Designing a nanobody against a YdhG-like protein

This site poses a problem of mixed chemistry. The target, a YdhG-like domain-containing protein from Mucilaginibacter, presents methionines and aromatic rings next to positively charged side chains and exposed loop backbone. A binder has to cover the oily parts while giving the polar groups partners in exchange for the water they lose. Every structure and binding effect described here is computed, not measured.

The target sequence is MTIADHLNQQETARIPLMSELHRVILKNDTTVIATVGSMMGKQMILYTDRGSFKYGLAGSKDHITLHVLPIYGNALLHARYVELLPNAKLQKGCINFKNEAQMPLEIAAQLIADCAGIDMIAIRQNYLDKKKK

The starting nanobody is QVQLQESGGGLVQAGGSLRLSCAASGSTFLIFAMGWYRQAPGKEREFVATIYIEGGTDYADSVKGRFTISRDNAKNTVYLQMNSLKPEDTAVYYCAVALLGLLNKPGDADYWGQGTQVTVSS

A model of the two together, with the target as the first chain:
């Protein structure tokens, strides 16, 4: 299944925003590759850095979920986007929203640009290396 | 460093129920996913169920509708409620954790528990 095929299967009202967010993610984080895959019992667009999950973009019945693994465990980054996205629902590692008013494309671009410099593989590996000491 | 302690296994008649628990301790702040795998004698370890930090779940097809995974993030504990148990559910059940990653494929786990035996008699 291609990205385009996946997007065309979404609720019609959500296709434009999801398509723009997909473009924003790829534009602002050049380290990831996009594929359609399964997570949490759903098909979604998965963005991976060297095979490791970094972002996910999913349509649901009545909202869009943007999974942003870099904000999980990063309190400063999380707090920044709680303030910048007051009309979205931010959880620990994902953001739920219905429309562009709740997730302005400019703010999404800033979020992904801030996350692009975060090497999740290195963070995980550094933690695992400390386990061996 | 993360340590995992499973409990709740045992012997049960077919059609019965068991509830497994697994508590994580140590440096648990990076635990994105917690889940269960199982290994029957002479078989490879297989995925059973996963729950992510925000509550999303994945299940193996063979257990969908019979098993329910849940998570208490304050206690860093994952639970597996196993209903309508069948003899083919007999296995050692392993708690598994992924740091900053998915947990649904062989090799995804960063830490494993020591396992708890579940035996379902006919």
């Amino acid at each position: 299944m291609t990205i385009a095929d996946h997007l065309n299967q979404q609720e019609t009202a959500r296709i434009p925003l999801m398509s723009e967010l997909h473009r924003v993610i790829l534009k602002n984080d050049t380290t990831v590759i996009a594929t359609v895959g399964s997570m949490m019992g759903k098909q979604m667009i998965l963005y991976t850095d060297r095979g490791s999950f970094k972002y996910g973009l999913a349509g649901s019945k009545d909202h869009i979920t943007l999974h942003v693994l870099p904000i999980y465990g990063n309190a400063l980054l999380h707090a920044r986007y709680v303030e910048l996205l007051p009309n979205a629902k931010l959880q620990k590692g994902c953001i739920n929203f219905k429309n562009e008013a709740q997730m302005p494309l400019e703010i999404a671009a800033q979020l992904i640009a801030d996350c692009a410099g975060i090497d999740m593989i290195a963070i995980r590996q550094n933690y695992l290396d400390k386990k061996k000491k | 460093q993360v340590q995992l302690q499973e409990s709740g296994g045992g012997l049960v008649q077919a059609g019965g129920s068991l509830r497994l628990s697994c508590a994580a301790s140590g440096s648990t702040f990076l635990i994105f996913a917690m889940g269960w795998y199982r290994q029957a004698p002479g078989k490879e370890r297989e995925f059973v169920a996963t729950i992510y930090i925000e509550g999303g779940t994945d299940y193996a097809d063979s257990v969908k509708g019979r098993f329910t995974i849940s998570r208490d993030n304050a206690k860093n504990t994952v639970y597996l409620q196993m209903n309508s148990l069948k003899p083919e559910d007999t296995a050692v059940y392993y708690c598994a954790v992924a740091l900053l990653g998915l947990l649904n494929k062989p090799g995804d786990a960063d830490y494993w528990g020591q396992g708890t035996q579940v035996t379902v008699s006919s």

Numbering is sequential along each chain, without an antibody scheme. Every swap is in the binder, and each trial is compared with the template, the best design so far.

Trial 1 is N104F, in CDR3, where the asparagine only brushes target S38. The predicted result is a large loss of binding. The phenylalanine finds no steady partner, and binder S27 and L30 lose hold of target Y127. The swap may disturb the neighbouring loops while gaining nothing for its own ring.

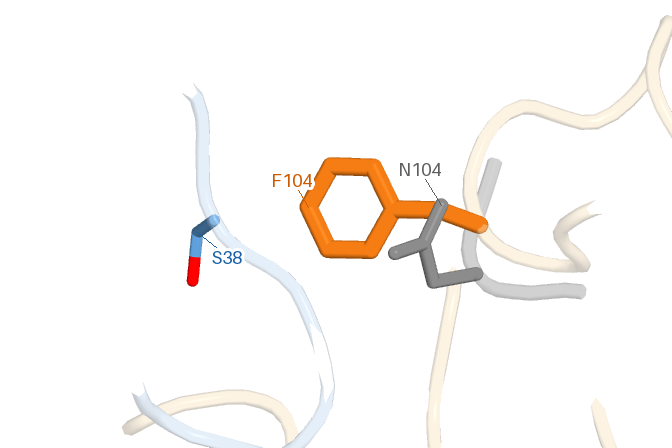
N104F near target S38, with the old side chain gray, the new one orange and target residues blue. Only one of the repeated predictions is pictured each time, with dashes for its possible hydrogen bonds; the description keeps to bonds found in a majority of the models.

Trial 2 combines L100D and L102I in CDR3. L100 rests against target Y72, M120 and I123, and L102 against target M39 and F53. Modelled binding is judged far worse, and the variant cannot be placed reliably on the target. Burying a charge among oily side chains is a plausible cost, though the isoleucine could contribute too.

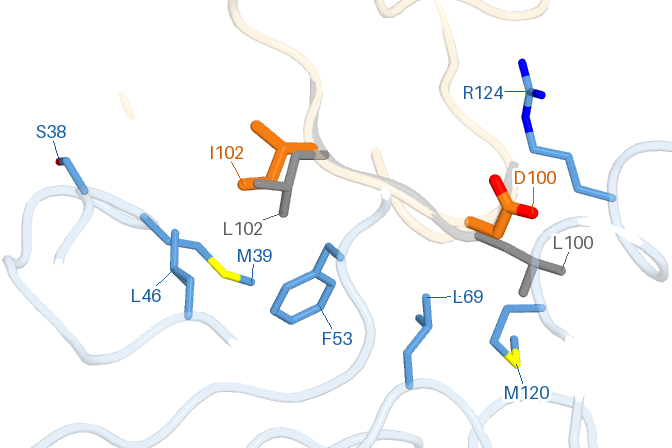
L100D and L102I laid onto the template's pose, with target S38, M39, L46, F53, L69, M120 and R124.

Trial 3 pairs Y52K in CDR2 with L99F in CDR3. Y52 lies against target M40, and L99 against target Y127. Predicted affinity turns out much lower. No dependable pose emerges, so contacts cannot tell us whether the added charge or the bulkier ring is responsible.

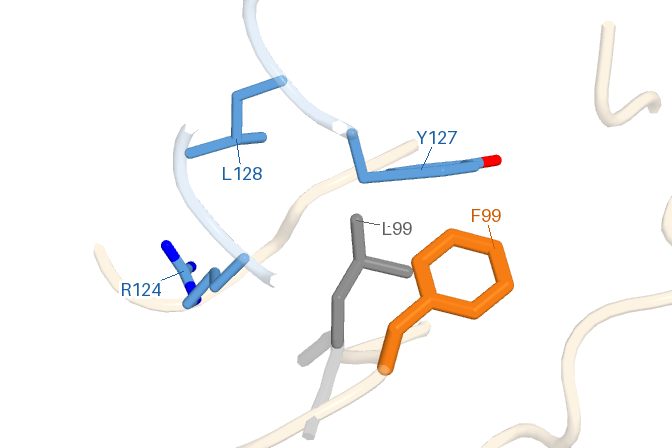
L99F beside target R124, Y127 and L128.

Trial 4 is D58Y, in CDR2. The aspartate touches target M40 and hydrogen-bonds to the backbone of M40 and G41. The prediction is a poorer binder than the template. Tyrosine lies against both target residues but makes neither hydrogen bond, which suggests that this loop rewards a polar partner more than extra surface.

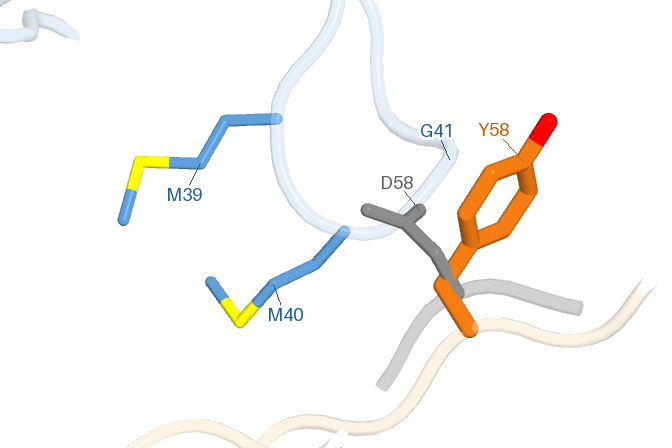
D58Y with target M39, M40 and G41.

Trial 5 makes L102A and Y111E, both in CDR3. L102 contacts target M39 and F53, while Y111 contacts target L128 and K131. The pair seems to help predicted binding, and this variant becomes the template. E111 forms a salt bridge with target K131. A102 hardly reaches the old partners, but binder F32 gains target M40, and binder Y52 and D58 gain target M39. Charge pairing and closer seating could both matter; this trial cannot separate them.

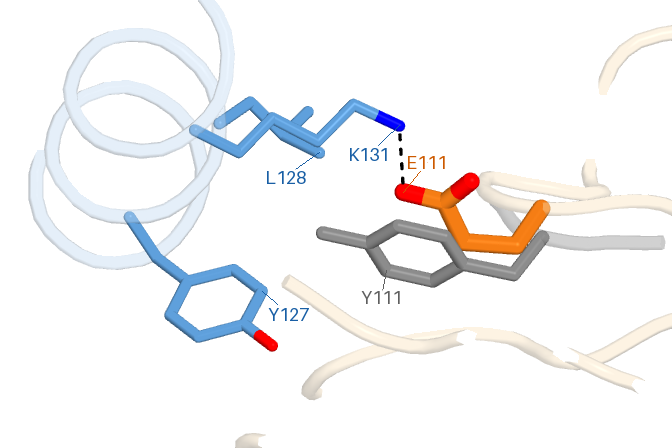
Y111E with target Y127, L128 and K131.

Trial 6 combines Y52W and E54D in CDR2. Y52 covers target M39 and M40. E54 touches target K92 and C94 and hydrogen-bonds to the backbone of K92 and G93. The swaps leave a much weaker predicted binder. W52 keeps both methionines, but D54 loses the hydrogen bonds and merely grazes target M40 and H67. Aspartate, one carbon shorter, may fail to reach the loop, although the tryptophan may share the blame.

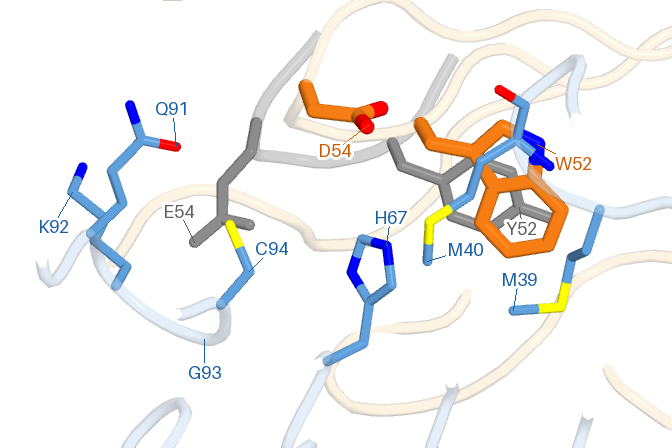
E54D and Y52W with target M39, M40, H67 and Q91 through C94.

Trial 7 is F32M, in CDR1, where the ring sits among target M40, F53, L69 and Y72. The computed result is a large loss in binding. Methionine keeps all but M40, and binder I31 loses a backbone hydrogen bond to target Y72. A flexible chain probably fills this hydrophobic patch less well than a flat, rigid ring.

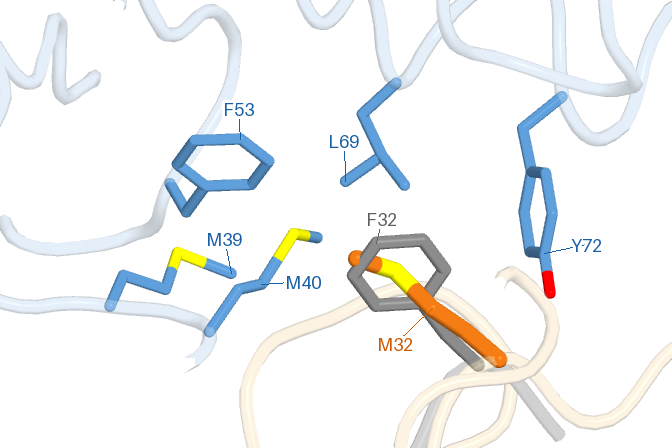
F32M among target M39, M40, F53, L69 and Y72.

Trial 8 is L100Q. In the current template, this leucine touches target Y72 and M120. Predicted binding is judged better, and Q100 is carried forward. The glutamine retains only Y72, while binder L30 gains a backbone hydrogen bond to that residue and binder D110 meets target Y127. Its own contacts do not explain the gain, which may come from adjustments around it.

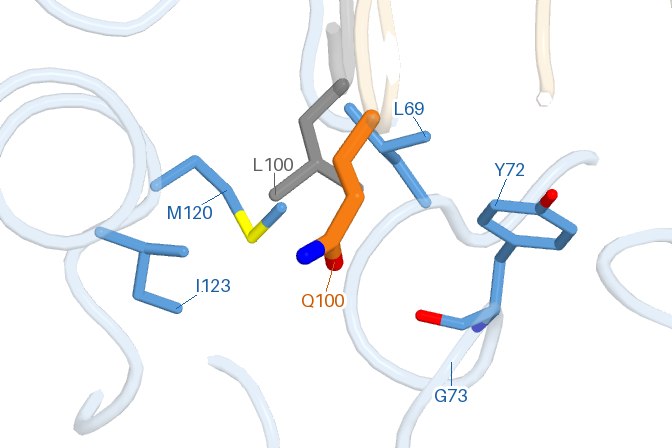
L100Q with target L69, Y72, G73, M120 and I123.

Trial 9 pairs F29W in CDR1 with I53T in CDR2. Both old side chains lean on target Y72. Computed affinity turns out far lower. W29 makes a backbone hydrogen bond with target K92 instead, T53 scarcely meets Y72, and binder L30 and F32 lose their backbone hydrogen bonds to it. Loosening the grip around this target tyrosine is the likely cost of the pair.

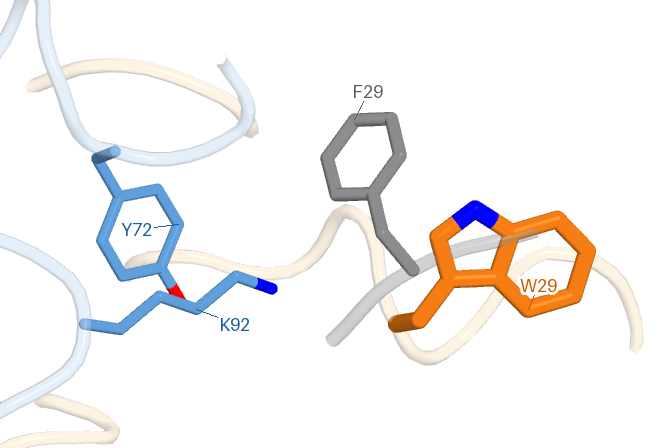
F29W with target Y72 and K92.

Trial 10 brings F32Y and Q100W. F32 touches target M40, L69 and Y72, with a backbone hydrogen bond to Y72, and Q100 touches only Y72. The prediction is a better binder, which becomes the template. Y32 keeps those interactions and adds target F53, while W100 spans target Y72, M120, I123, R124 and Y127. Broader coverage by the two rings probably explains the gain, though neither swap is tested alone.

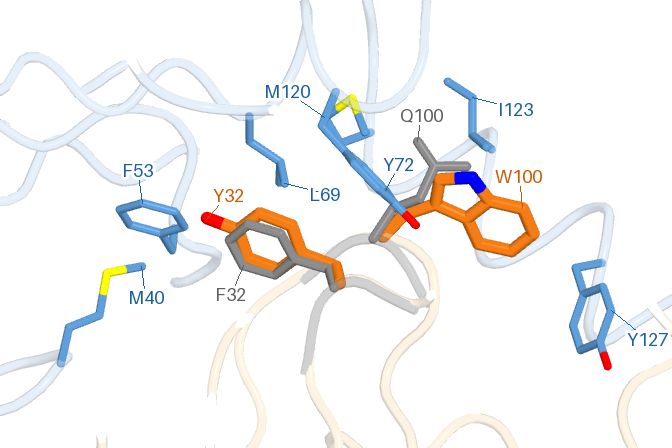
F32Y and Q100W with target M40, F53, L69, Y72, M120, I123 and Y127.

Trial 11 is E111Y, restoring the starting residue. The glutamate lies against target Y127 and K131, hydrogen-bonding to the first and forming a salt bridge with the second. The swap seems to hurt predicted binding badly, and the model finds no trustworthy pose. Since this is a single swap, it shows that the template favors glutamate over tyrosine here, probably for its charge pairing.

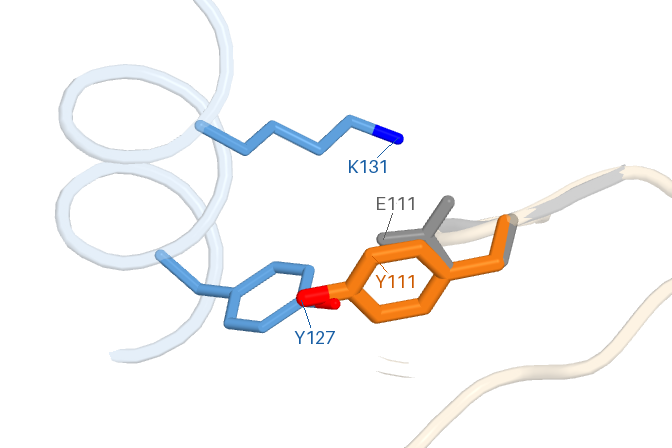
E111Y laid onto the template's pose, beside target Y127 and K131.

Trial 12 combines E54H and W100M. E54 touches target Q91 and C94 and bonds to the backbone of K92 and G93, while W100 reaches from target Y72 to Y127. These swaps leave a weaker predicted binder. H54 contacts target M40, H67 and C94 without the hydrogen bonds, M100 keeps only target Y72 and M120, and binder Y32 loses target F53. Either the missing bonds or the reduced coverage could account for the decline.

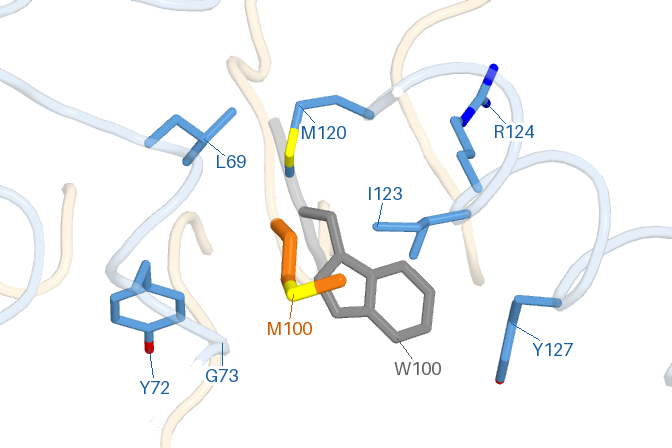
W100M with target L69, Y72, G73, M120, I123, R124 and Y127.

Trial 13 is L30D, in CDR1. The leucine touches target K92 and makes a backbone hydrogen bond with target Y72. Modelled binding comes out about level with the template, which keeps L30. D30 preserves the hydrogen bond and forms a salt bridge with K92, while binder Y32 loses target M40. A new salt bridge may only just repay the lost packing and the cost of removing water from the charges.

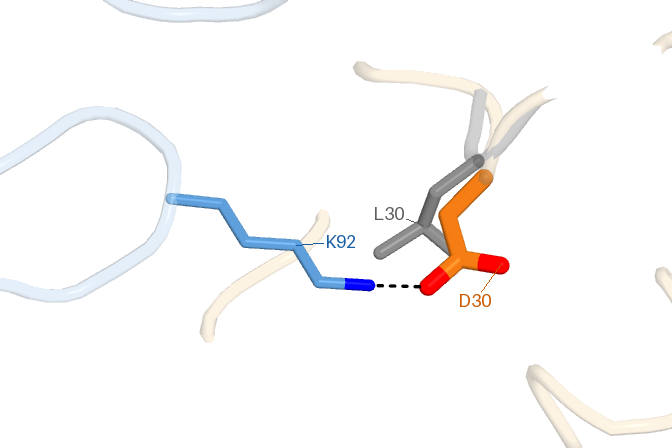
L30D next to target K92.

Trial 14 makes F29L and Y32S. F29 now only skims target Y72, whereas Y32 contacts target M40, F53, L69 and Y72. Predicted binding is judged far worse, with no reliable placement of the binder. Serine is probably too small to cover the patch, though the effect of F29L is not separated out.

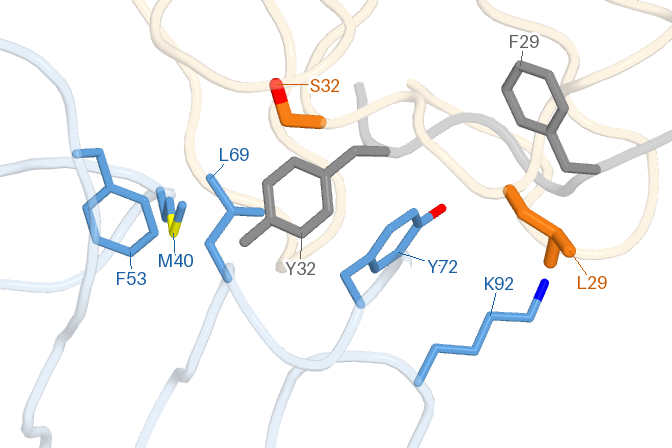
Y32S and F29L with target M40, F53, L69, Y72 and K92.

Trial 15 pairs Y32L with L99T. Y32 occupies that same patch, while L99 rests on target Y127 and makes a backbone hydrogen bond with target Y72. Expected affinity turns out much lower, and the pose is again uncertain. Threonine may contribute, but the result fits the methionine and serine variants in suggesting that position 32 needs a ring.

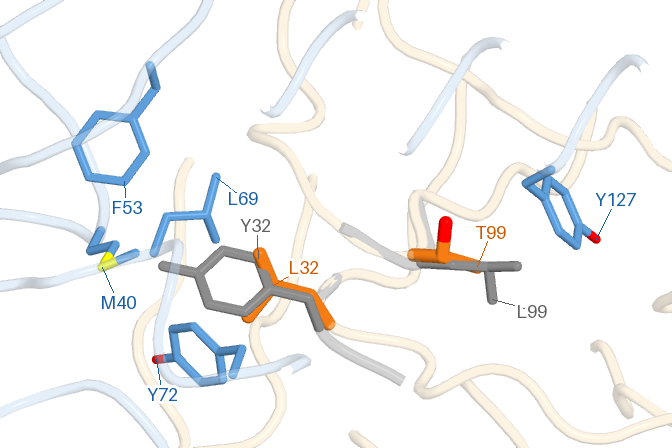
Y32L and L99T with target M40, F53, L69, Y72 and Y127.

Trial 16 combines F29Y and Y52T. F29 has little contact with target Y72, and Y52 covers target M39 and M40. The prediction is a far poorer binder. Y29 gains a backbone hydrogen bond to Y72, but T52 keeps only M40. Binder L30 loses target Y72 and K92, and binder Y32 loses M40. New hydrogen bonds from binder I31 and E54 apparently cannot make up for the thinner packing.

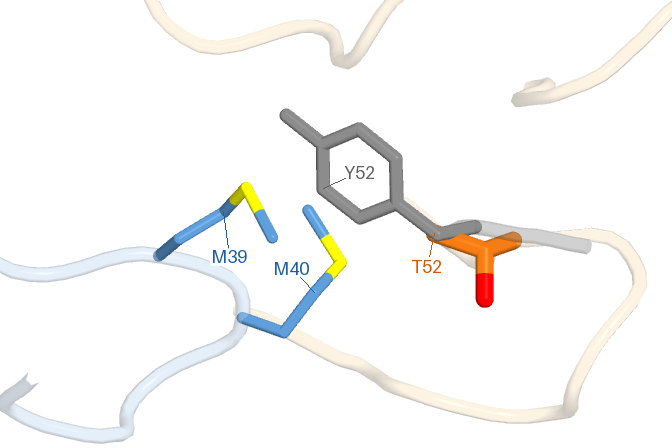
Y52T with target M39 and M40.

The best design overall is the template from trial 10, carrying F32Y, L100W, L102A and Y111E. It is predicted to bind far better than the starting nanobody, and its interface is modelled with confidence.

Its sequence is QVQLQESGGGLVQAGGSLRLSCAASGSTFLIYAMGWYRQAPGKEREFVATIYIEGGTDYADSVKGRFTISRDNAKNTVYLQMNSLKPEDTAVYYCAVALWGALNKPGDADEWGQGTQVTVSS

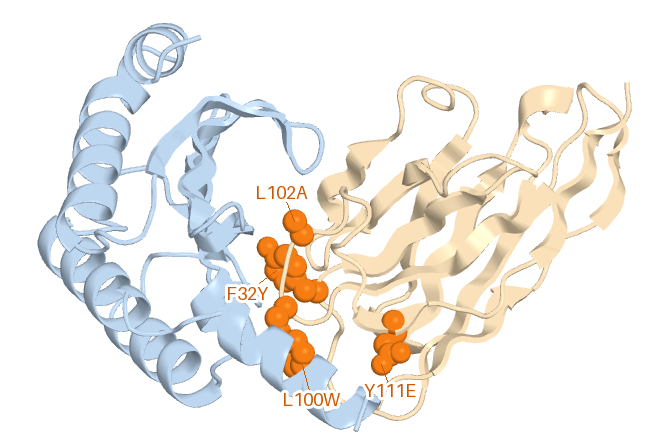
The whole final complex, with the target pale blue, the binder pale orange and side chains that differ from the start as orange spheres.

The predictions favor a binder that surrounds target Y72 and covers the hydrophobic surface nearby. They favor an aromatic ring at binder position 32, against target M40, F53 and L69, and, together with tyrosine there, tryptophan at 100, reaching the target helix from M120 to Y127. Position 100 is not simply a matter of oiliness, since glutamine outperforms leucine. Binder Y52, I53 and L99 supply further packing and look worth keeping, although they are only changed in pairs of swaps. Position 102 can be as small as alanine.

Around this core, the predictions favor acids with specific partners: binder E54 at the backbone of target K92 and G93, D58 at the backbone of target M40 and G41, and E111 at target K131. Binder D110 pairs with target R124 but is never varied, and position 30 accepts leucine or aspartate. The changes to avoid are removing the ring at 32, replacing the acids at 58 or 111 with tyrosine, adding phenylalanine at 104 and, less certainly, altering E54 or placing an acid at 100.